# Changing a minibinder against a Bacillota AP2/ERF domain-containing protein

The target, an AP2/ERF domain-containing protein from Bacillota, possibly one domain of it: MSKVRDLSGQRFGRLLVLNRAENTESGQARWVCQCDCGNVKTIRGTHLTTGKIISCGCYNKAVCTKHGMSGTPEYRTYYNMIKRCEYKNDVSYAEYGGRGIRVCPRWRSSFLNFLADMGKRPTDRHSIDRIDVNGNYEPSNCRWAVVETQEHNKRVRKDSPVGVRGVVQSPNGNFIAQIYADGKSHRIGTYSSLEIATQERHFAENKYWGRG

The starting 70-residue minibinder: MFRADMFSIELIEMYLEMVLDDFKNDLSEEEIKDYLDDLEAFEDIFDDEEFKKIKGYYDEAYKELKRRLQ

The predicted pose of the binder on its target:
């Protein structure tokens, strides 16, 4: 006897629930859903009812295509901004969220709003900068600014040499970028700058993980 | 607050890196369950071909989260 709430015929955002699918191995109920874009996904019922998933991802894909951007640098900035303000375990939380620094509701609710307000990052050397360092992340307090100091002066967790996965610091102080692909680790290169090593890691991600 | 369907593959990778790094810390049962729920939501959204690109990171994180939940 199933005690699972019947979601058939219900709509959650862009998703229309068609019918129940087989449970996960752990017994979670799943539902076959048709998105307004035509895609069909099988989604855990709790993700529908909590609002964690309200589309098949088509909205995000449409935004990225419409703006003609990779989306990765601006997405990365946006996510890191939210992370340092909201996630207590983030390495930067004490300096941001722990100081009461917040992301404004307009940006917190929508990456698209963030992108509309901030625009494209001018270069890979720009980072989001708050004009008032004690103020919140919001349109009137933020700009793209060039990082003029060495990128390694940022706080690094005591038990993590550089805090960037796929990049490690060598004994000489250089940075080694590597990537796992095709069942093995590939050394991308050795660089004198963390920023460059991170960029080369990102390029390798597109090369190795962007191939079909 | 968290919308899984707003993540690109690149953002999911960054999220997984954060989760893997957080394994250096003690995590409460609630934190572990929240991470698992987020990972499972990503699995629901992305098809096998898209997910393949980050599968290694995902499986490593998922395995450790499950281990800690026991």

The binder's opening loop runs along the target's Lys52 to Ser55. Its first helix lies on the target's Tyr75, Arg76 and Tyr79, and its acidic second helix faces the target's Arg44, His47 and Lys52.

Every structure and binding outcome here is computed, and none is measured. Each variant changes the best binder so far, called the parent.

## E43V and I45A

Is the E43V, I45A variant predicted to bind at least as well as the parent?

Result: No, it falls far short. In the parent, Glu43 forms a salt bridge with the target's Arg44, and Ile45 rests on the target's Ile53 and Cys56. Valine removes a charge and alanine removes bulk, and either may explain why no reliable pose emerges.

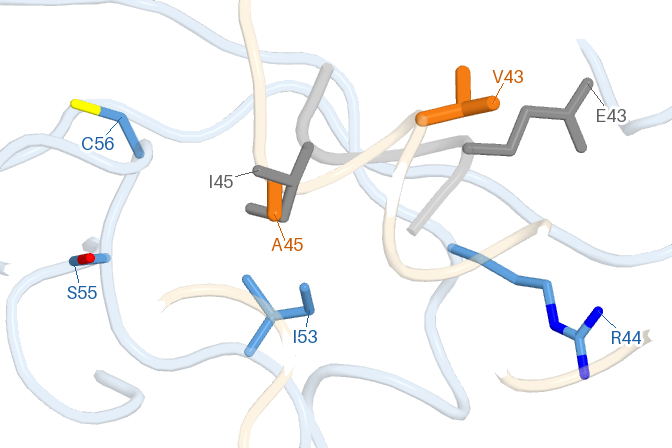
I45A and E43V near the target's Arg44, Ile53 and Cys56, with old side chains gray, new ones orange and target residues blue. Here and below, any dashes link polar atoms that lie close in one sampled model; the text follows the consensus of the predictions, so the two can differ.

## M6W and L11F

Would M6W with L11F make predicted binding worse or better?

Result: Worse. The binder's Met6 only grazes the target, whereas Trp6 lies against the target's Tyr59 and Leu112. Phe11 extends leucine's contact with the target's Tyr75 to Arg76 and Tyr79. The pose moves, perhaps to accommodate the larger rings.

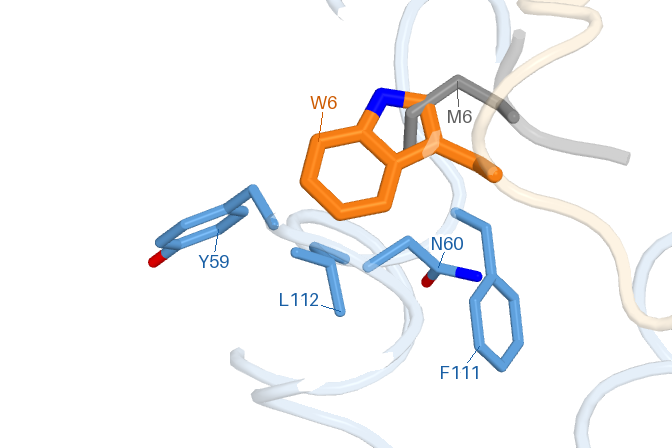
M6W beside the target's Tyr59, Asn60, Phe111 and Leu112.

## D5M and Y57D

Is the target predicted to be bound less tightly after D5M and Y57D?

Result: Yes, much less tightly, with no dependable pose. The binder's Asp5 hydrogen-bonds to the side chain and backbone of the target's Ser55, which methionine cannot reproduce. Tyr57, in the binder's third helix, has no steady target contact, but replacing it might disturb the fold.

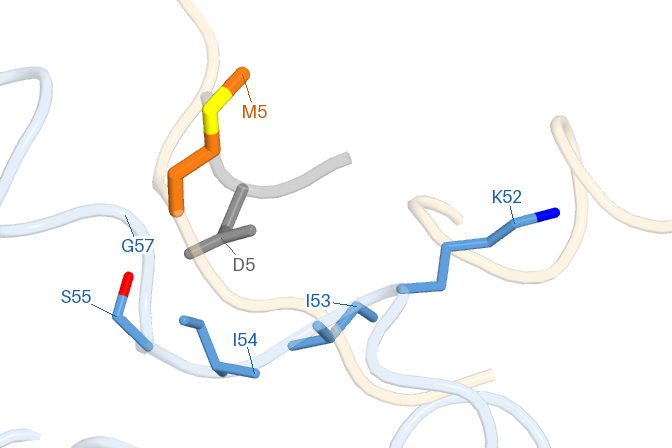
D5M, laid onto the parent's pose, near the target's Ile53, Ile54 and Ser55.

## Y15R and D44N

Does the Y15R, D44N variant at least equal the parent in predicted binding?

Result: No, it falls far below, and its placement is uncertain. The parent's Tyr15 leans on the target's Tyr79, while its Asp44 pairs with the target's Arg44 and hydrogen-bonds to His47. Both changes make the binder more positive, which may suit this basic site poorly.

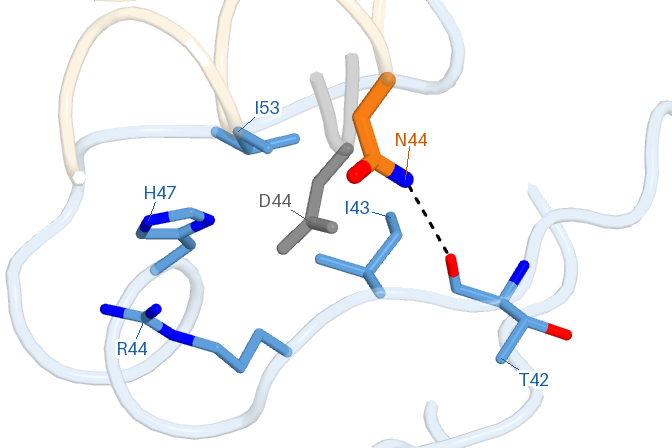
D44N near the target's Ile43, Arg44 and His47.

## F2I and E40K

Do F2I and E40K make the modelled binding worse or better?

Result: Neither, so the parent stays. Like phenylalanine, the binder's Ile2 touches the target's Lys52. Lys40 gives up glutamate's hydrogen bond to the target's Gln28 and salt bridge with Arg44, but keeps its backbone bond and packing there. The pose shifts, and new contacts, including binder Met18 on target Tyr87, may compensate.

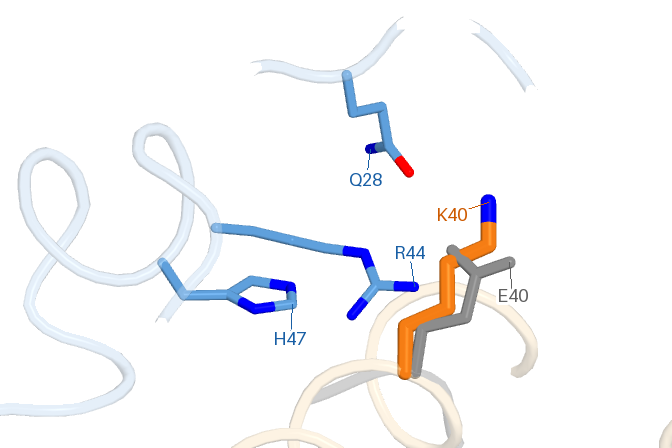
E40K near the target's Gln28, Arg44 and His47.

## M6E and D22E

Should we expect a looser hold on the target after M6E and D22E?

Result: No, a tighter one is predicted, and this variant becomes the parent. In a shifted pose, the binder's Glu6 hydrogen-bonds to the target's Ser110 and the backbone of Phe111 and Leu112, as methionine cannot. Backbone NH groups make good partners for a carboxylate. On the first helix, Glu22 reaches a salt bridge with the target's Lys83 that the shorter aspartate lacks. Either change may contribute.

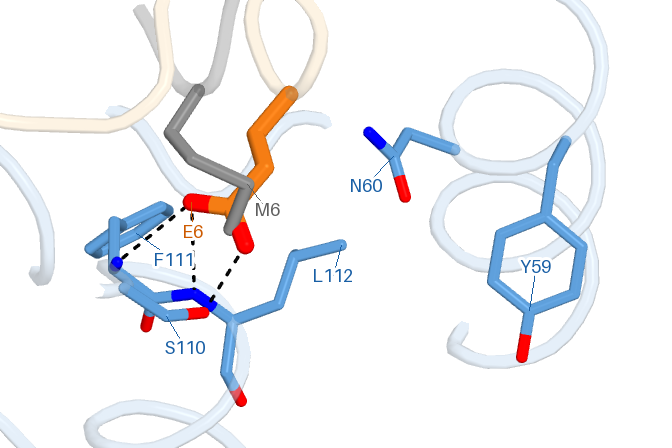
M6E beside the target's Asn60, Ser110, Phe111 and Leu112.

## F7K and D44E

Can the F7K, D44E variant keep up with the new parent in predicted binding?

Result: No, it trails badly and finds no convincing pose. The parent's Phe7 sits against the target's Tyr75, so lysine puts a charge at an aromatic contact. Glu44 keeps its charge but may be too long for aspartate's place between the target's Arg44 and His47.

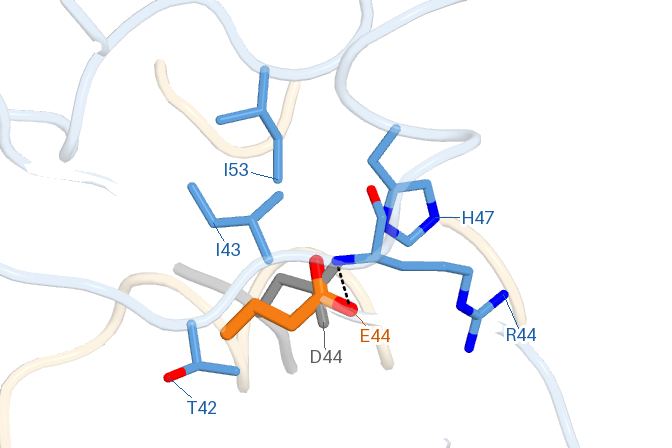
D44E near the target's Ile43, Arg44, His47 and Ile53.

## D5N and E40D

Would the binder be predicted to do worse or better with D5N and E40D?

Result: Much worse. The binder's Asn5 keeps the hydrogen bonds to the target's Ser55 but has no charge. Asp40 still touches the target's Arg44, but loses its bonds to that residue and Gln28. Since the earlier Lys40 variant holds level without the salt bridge, suspicion leans toward position 5, though nothing isolates it.

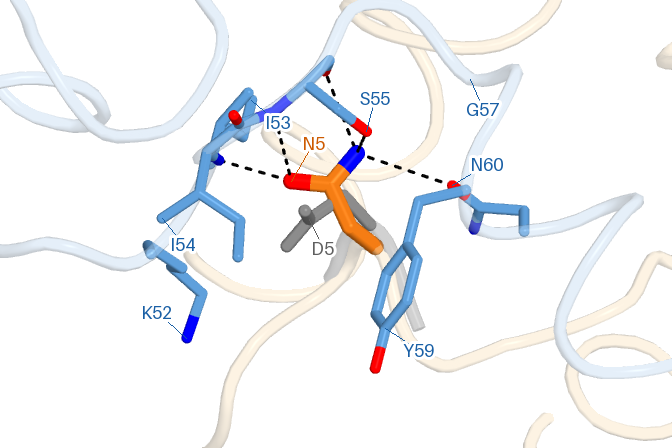
D5N near the target's Ile54, Ser55 and Asn60.

## E6D and L11F

Does the modelled grip weaken after E6D and L11F?

Result: Yes, it weakens. The binder's shorter Asp6 still bonds to the target's Ser110 and Phe111, but misses the Leu112 backbone. Phe11 touches only the target's Tyr75, where leucine also meets Gly71 and Phe111. Both Phe11 variants fare worse, hinting that a rigid ring fits poorly.

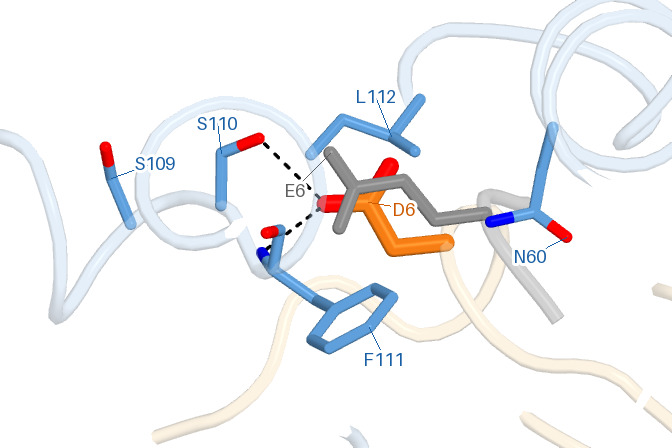
E6D beside the target's Ser110, Phe111 and Leu112.

## E6L and V19Y

Is the E6L, V19Y variant expected to reach the parent's standard?

Result: No, it misses by a wide margin. Leucine cannot accept hydrogen bonds, and the binder's position 6 lets go of the target's Ser110 to Leu112 as the pose moves. Tyr19, like the valine before it, only skims the target, so the lost bonds seem the likelier cause.

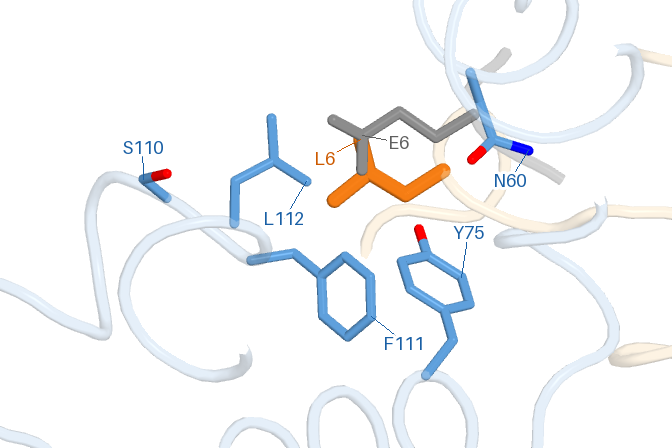
E6L with the target's Asn60, Tyr75 and Ser110 to Leu112.

## E22F and Y35K

Is computed binding worse or better with E22F and Y35K?

Result: About the same, and neither change is kept. The binder's Phe22 trades the salt bridge for packing on the target's Tyr79, Lys83 and Tyr87. On the second helix, Lys35 bonds to the target's Tyr87 in place of tyrosine's bonds to Tyr79 and Lys83. This patch appears to accept either charge pairing or aromatic packing.

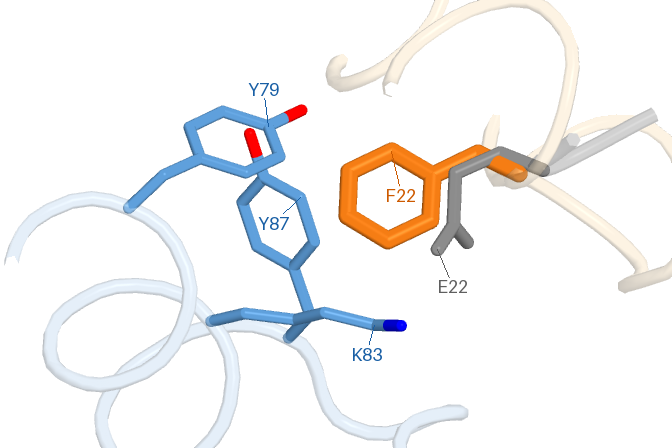
E22F near the target's Tyr79, Lys83 and Tyr87.

## L11E and Y35M

Do L11E and Y35M loosen the predicted binding?

Result: Yes, greatly. The binder's Glu11 keeps the target's Tyr75 but loses Gly71 and Phe111, probably because a charge suits this nonpolar spot poorly. Met35 makes no lasting contact, giving up tyrosine's hydrogen bonds. The pose shifts, and the binder's Glu6 loses its bond to the target's Ser110.

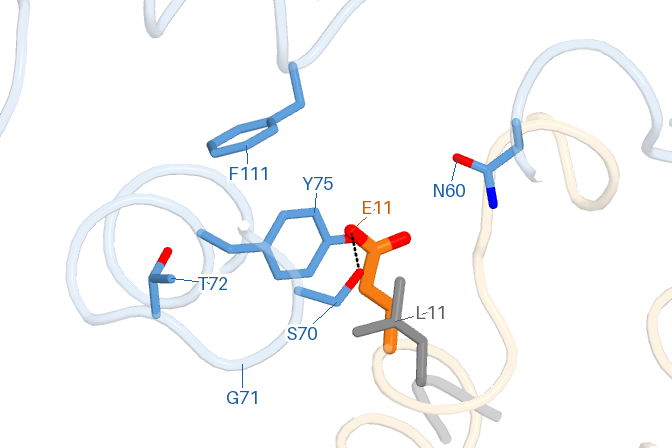
L11E near the target's Gly71, Tyr75 and Phe111.

## S8N and L11M

Does the S8N, L11M variant measure up to the parent in predicted binding?

Result: Yes, it surpasses it and becomes the parent. In the binder's opening loop, Asn8 hydrogen-bonds to the backbone of the target's Ser70, where serine has no steady contact. Met11 keeps leucine's partners, the target's Gly71, Tyr75 and Phe111, and its flexibility may ease the fit. The credit cannot be divided.

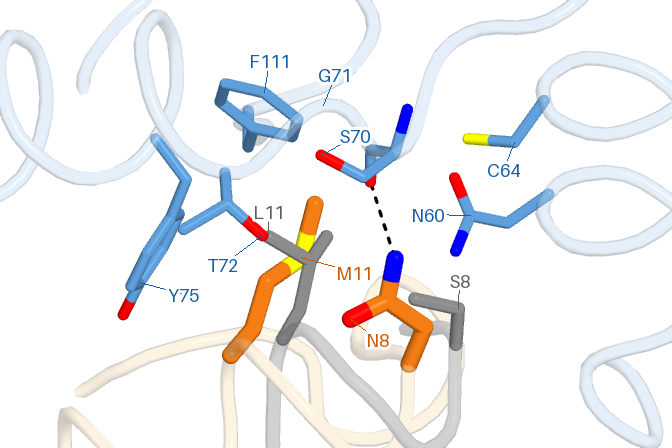
L11M and S8N near the target's Ser70, Gly71, Tyr75 and Phe111.

## D38N and F51L

Would D38N with F51L leave the binder worse or better in prediction?

Result: Better, and both changes carry forward. The binder's Asn38 replaces a salt bridge to the target's Lys52 with a hydrogen bond. Position 51, in the third helix, has no stable target contact before or after. The opening loop resettles, with binder Phe2 moving from the target's Tyr78 and Tyr79 to Lys52. These contacts do not clearly explain the gain.

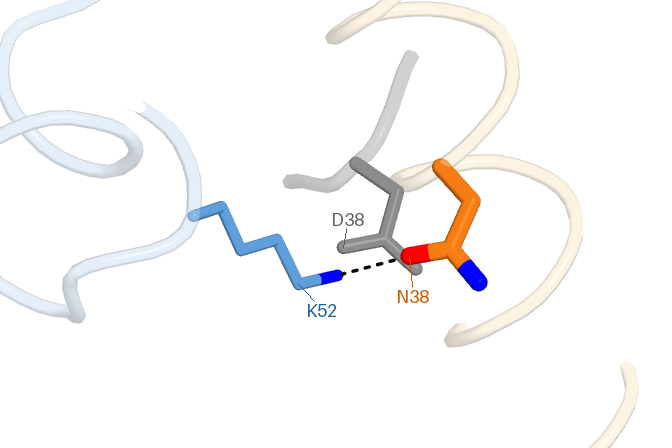
D38N beside the target's Lys52.

## K24R and E31N

Is the target held less tightly in the model after K24R and E31N?

Result: No, about equally tightly, so the parent stands. The binder's Arg24 rests on the target's Gln178, where lysine only brushes Tyr180. Asn31 loses glutamate's faint contact with the target's Tyr87 and Asn89. Both positions seem peripheral.

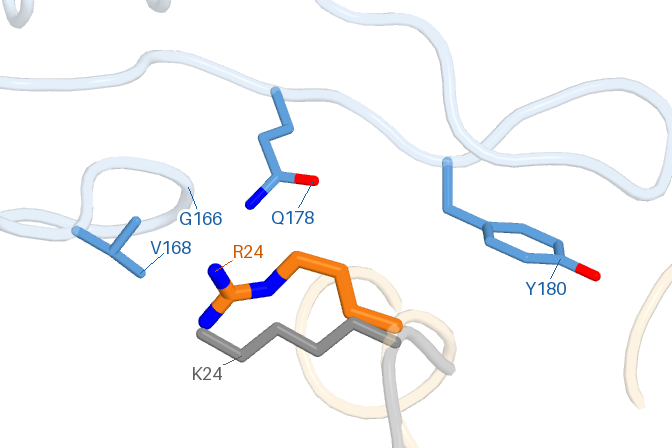
K24R near the target's Gln178 and Tyr180.

## D34Y and E64Y

Is the D34Y, E64Y variant predicted to be at least the parent's equal?

Result: Yes, it roughly matches it, without replacing it. The binder's Tyr34 gives up a salt bridge with the target's Lys52, and Tyr64 loses glutamate's hydrogen bond and packing with the target's Tyr180. These contacts appear dispensable, perhaps because water competes for them.

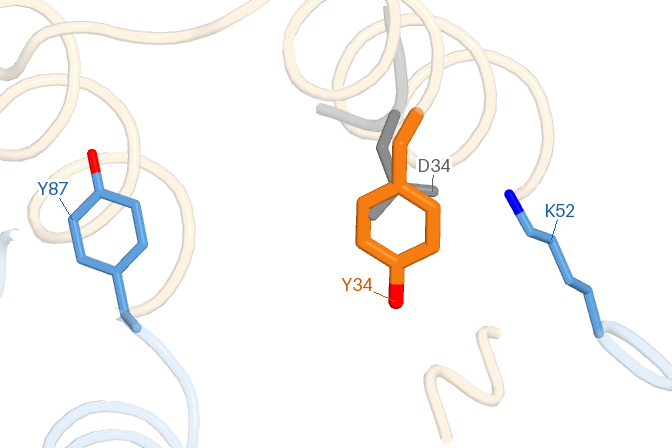
D34Y near the target's Lys52 and Tyr87.

## M11N and D44S

Do M11N and D44S worsen or improve the expected binding?

Result: They worsen it. The binder's Asn11 gains hydrogen bonds to the target's Thr72 but loses methionine's packing on Gly71 and Phe111. The small, neutral Ser44 forfeits aspartate's bonds to the target's Arg44 and His47. The new polar contacts apparently cannot repay the losses.

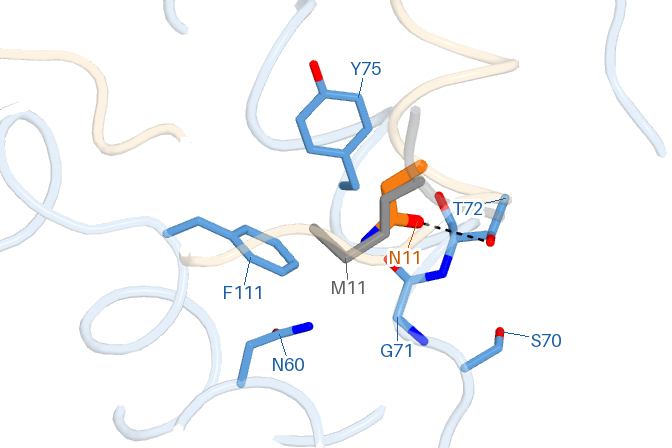
M11N near the target's Gly71, Thr72, Tyr75 and Phe111.

## E6D and D44E

Will predicted binding be weaker after E6D and D44E?

Result: Yes, weaker. The pose shifts, and the binder's Asp6 leaves the target's Ser110 to Leu112. Glu44 keeps its hydrogen bonds to the target's His47 and Arg44 backbone but loses the salt bridge. Both changes preserve charge, so side-chain length probably matters.

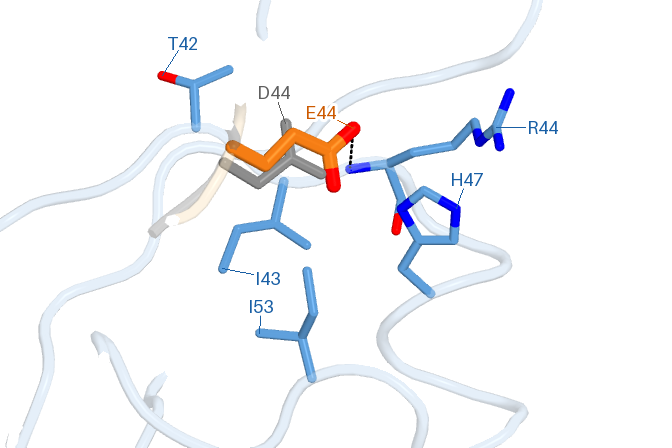
D44E with the target's Ile43, Arg44, His47 and Ile53.

## What this target wants

The best design carries M6E, S8N, L11M, D22E, D38N and F51L. It is predicted to bind far better than the start, with a confidently modelled interface.

Its sequence: MFRADEFNIEMIEMYLEMVLDEFKNDLSEEEIKDYLDNLEAFEDIFDDEELKKIKGYYDEAYKELKRRLQ

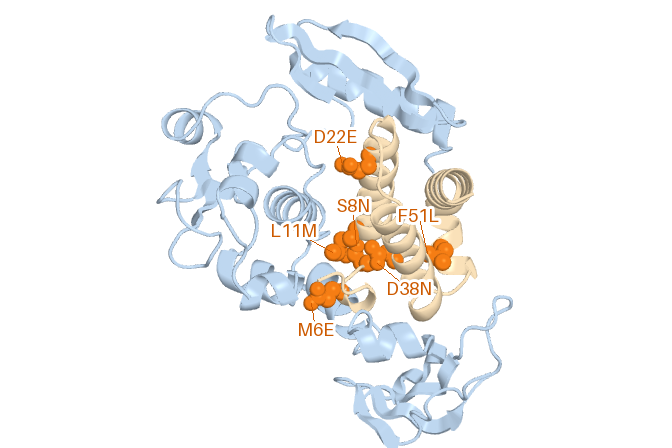
The final complex, with the target pale blue, the binder pale orange and side chains that differ from the start as orange spheres.

Because every change comes paired, preferences at single positions are inferences. The predictions favor acids of particular lengths on the binder: Asp5 at the target's Ser55, Glu6 at its Ser110 to Leu112, and Asp44 at its Arg44 and His47. At binder position 11 they favor methionine or leucine against the target's Gly71, Tyr75 and Phe111, with Asn8 nearby bonding to the target's Ser70. They also favor keeping the binder's Phe7, Tyr15 and Ile45 for packing, and Glu43 facing the target's Arg44.

Binder positions 2, 22, 24, 31, 34 and 64 look more forgiving, and position 38 needs no charge. The predictions argue against neutralizing or resizing the binder's acids at 5, 6 and 44, and against an aromatic, polar or charged side chain at 11.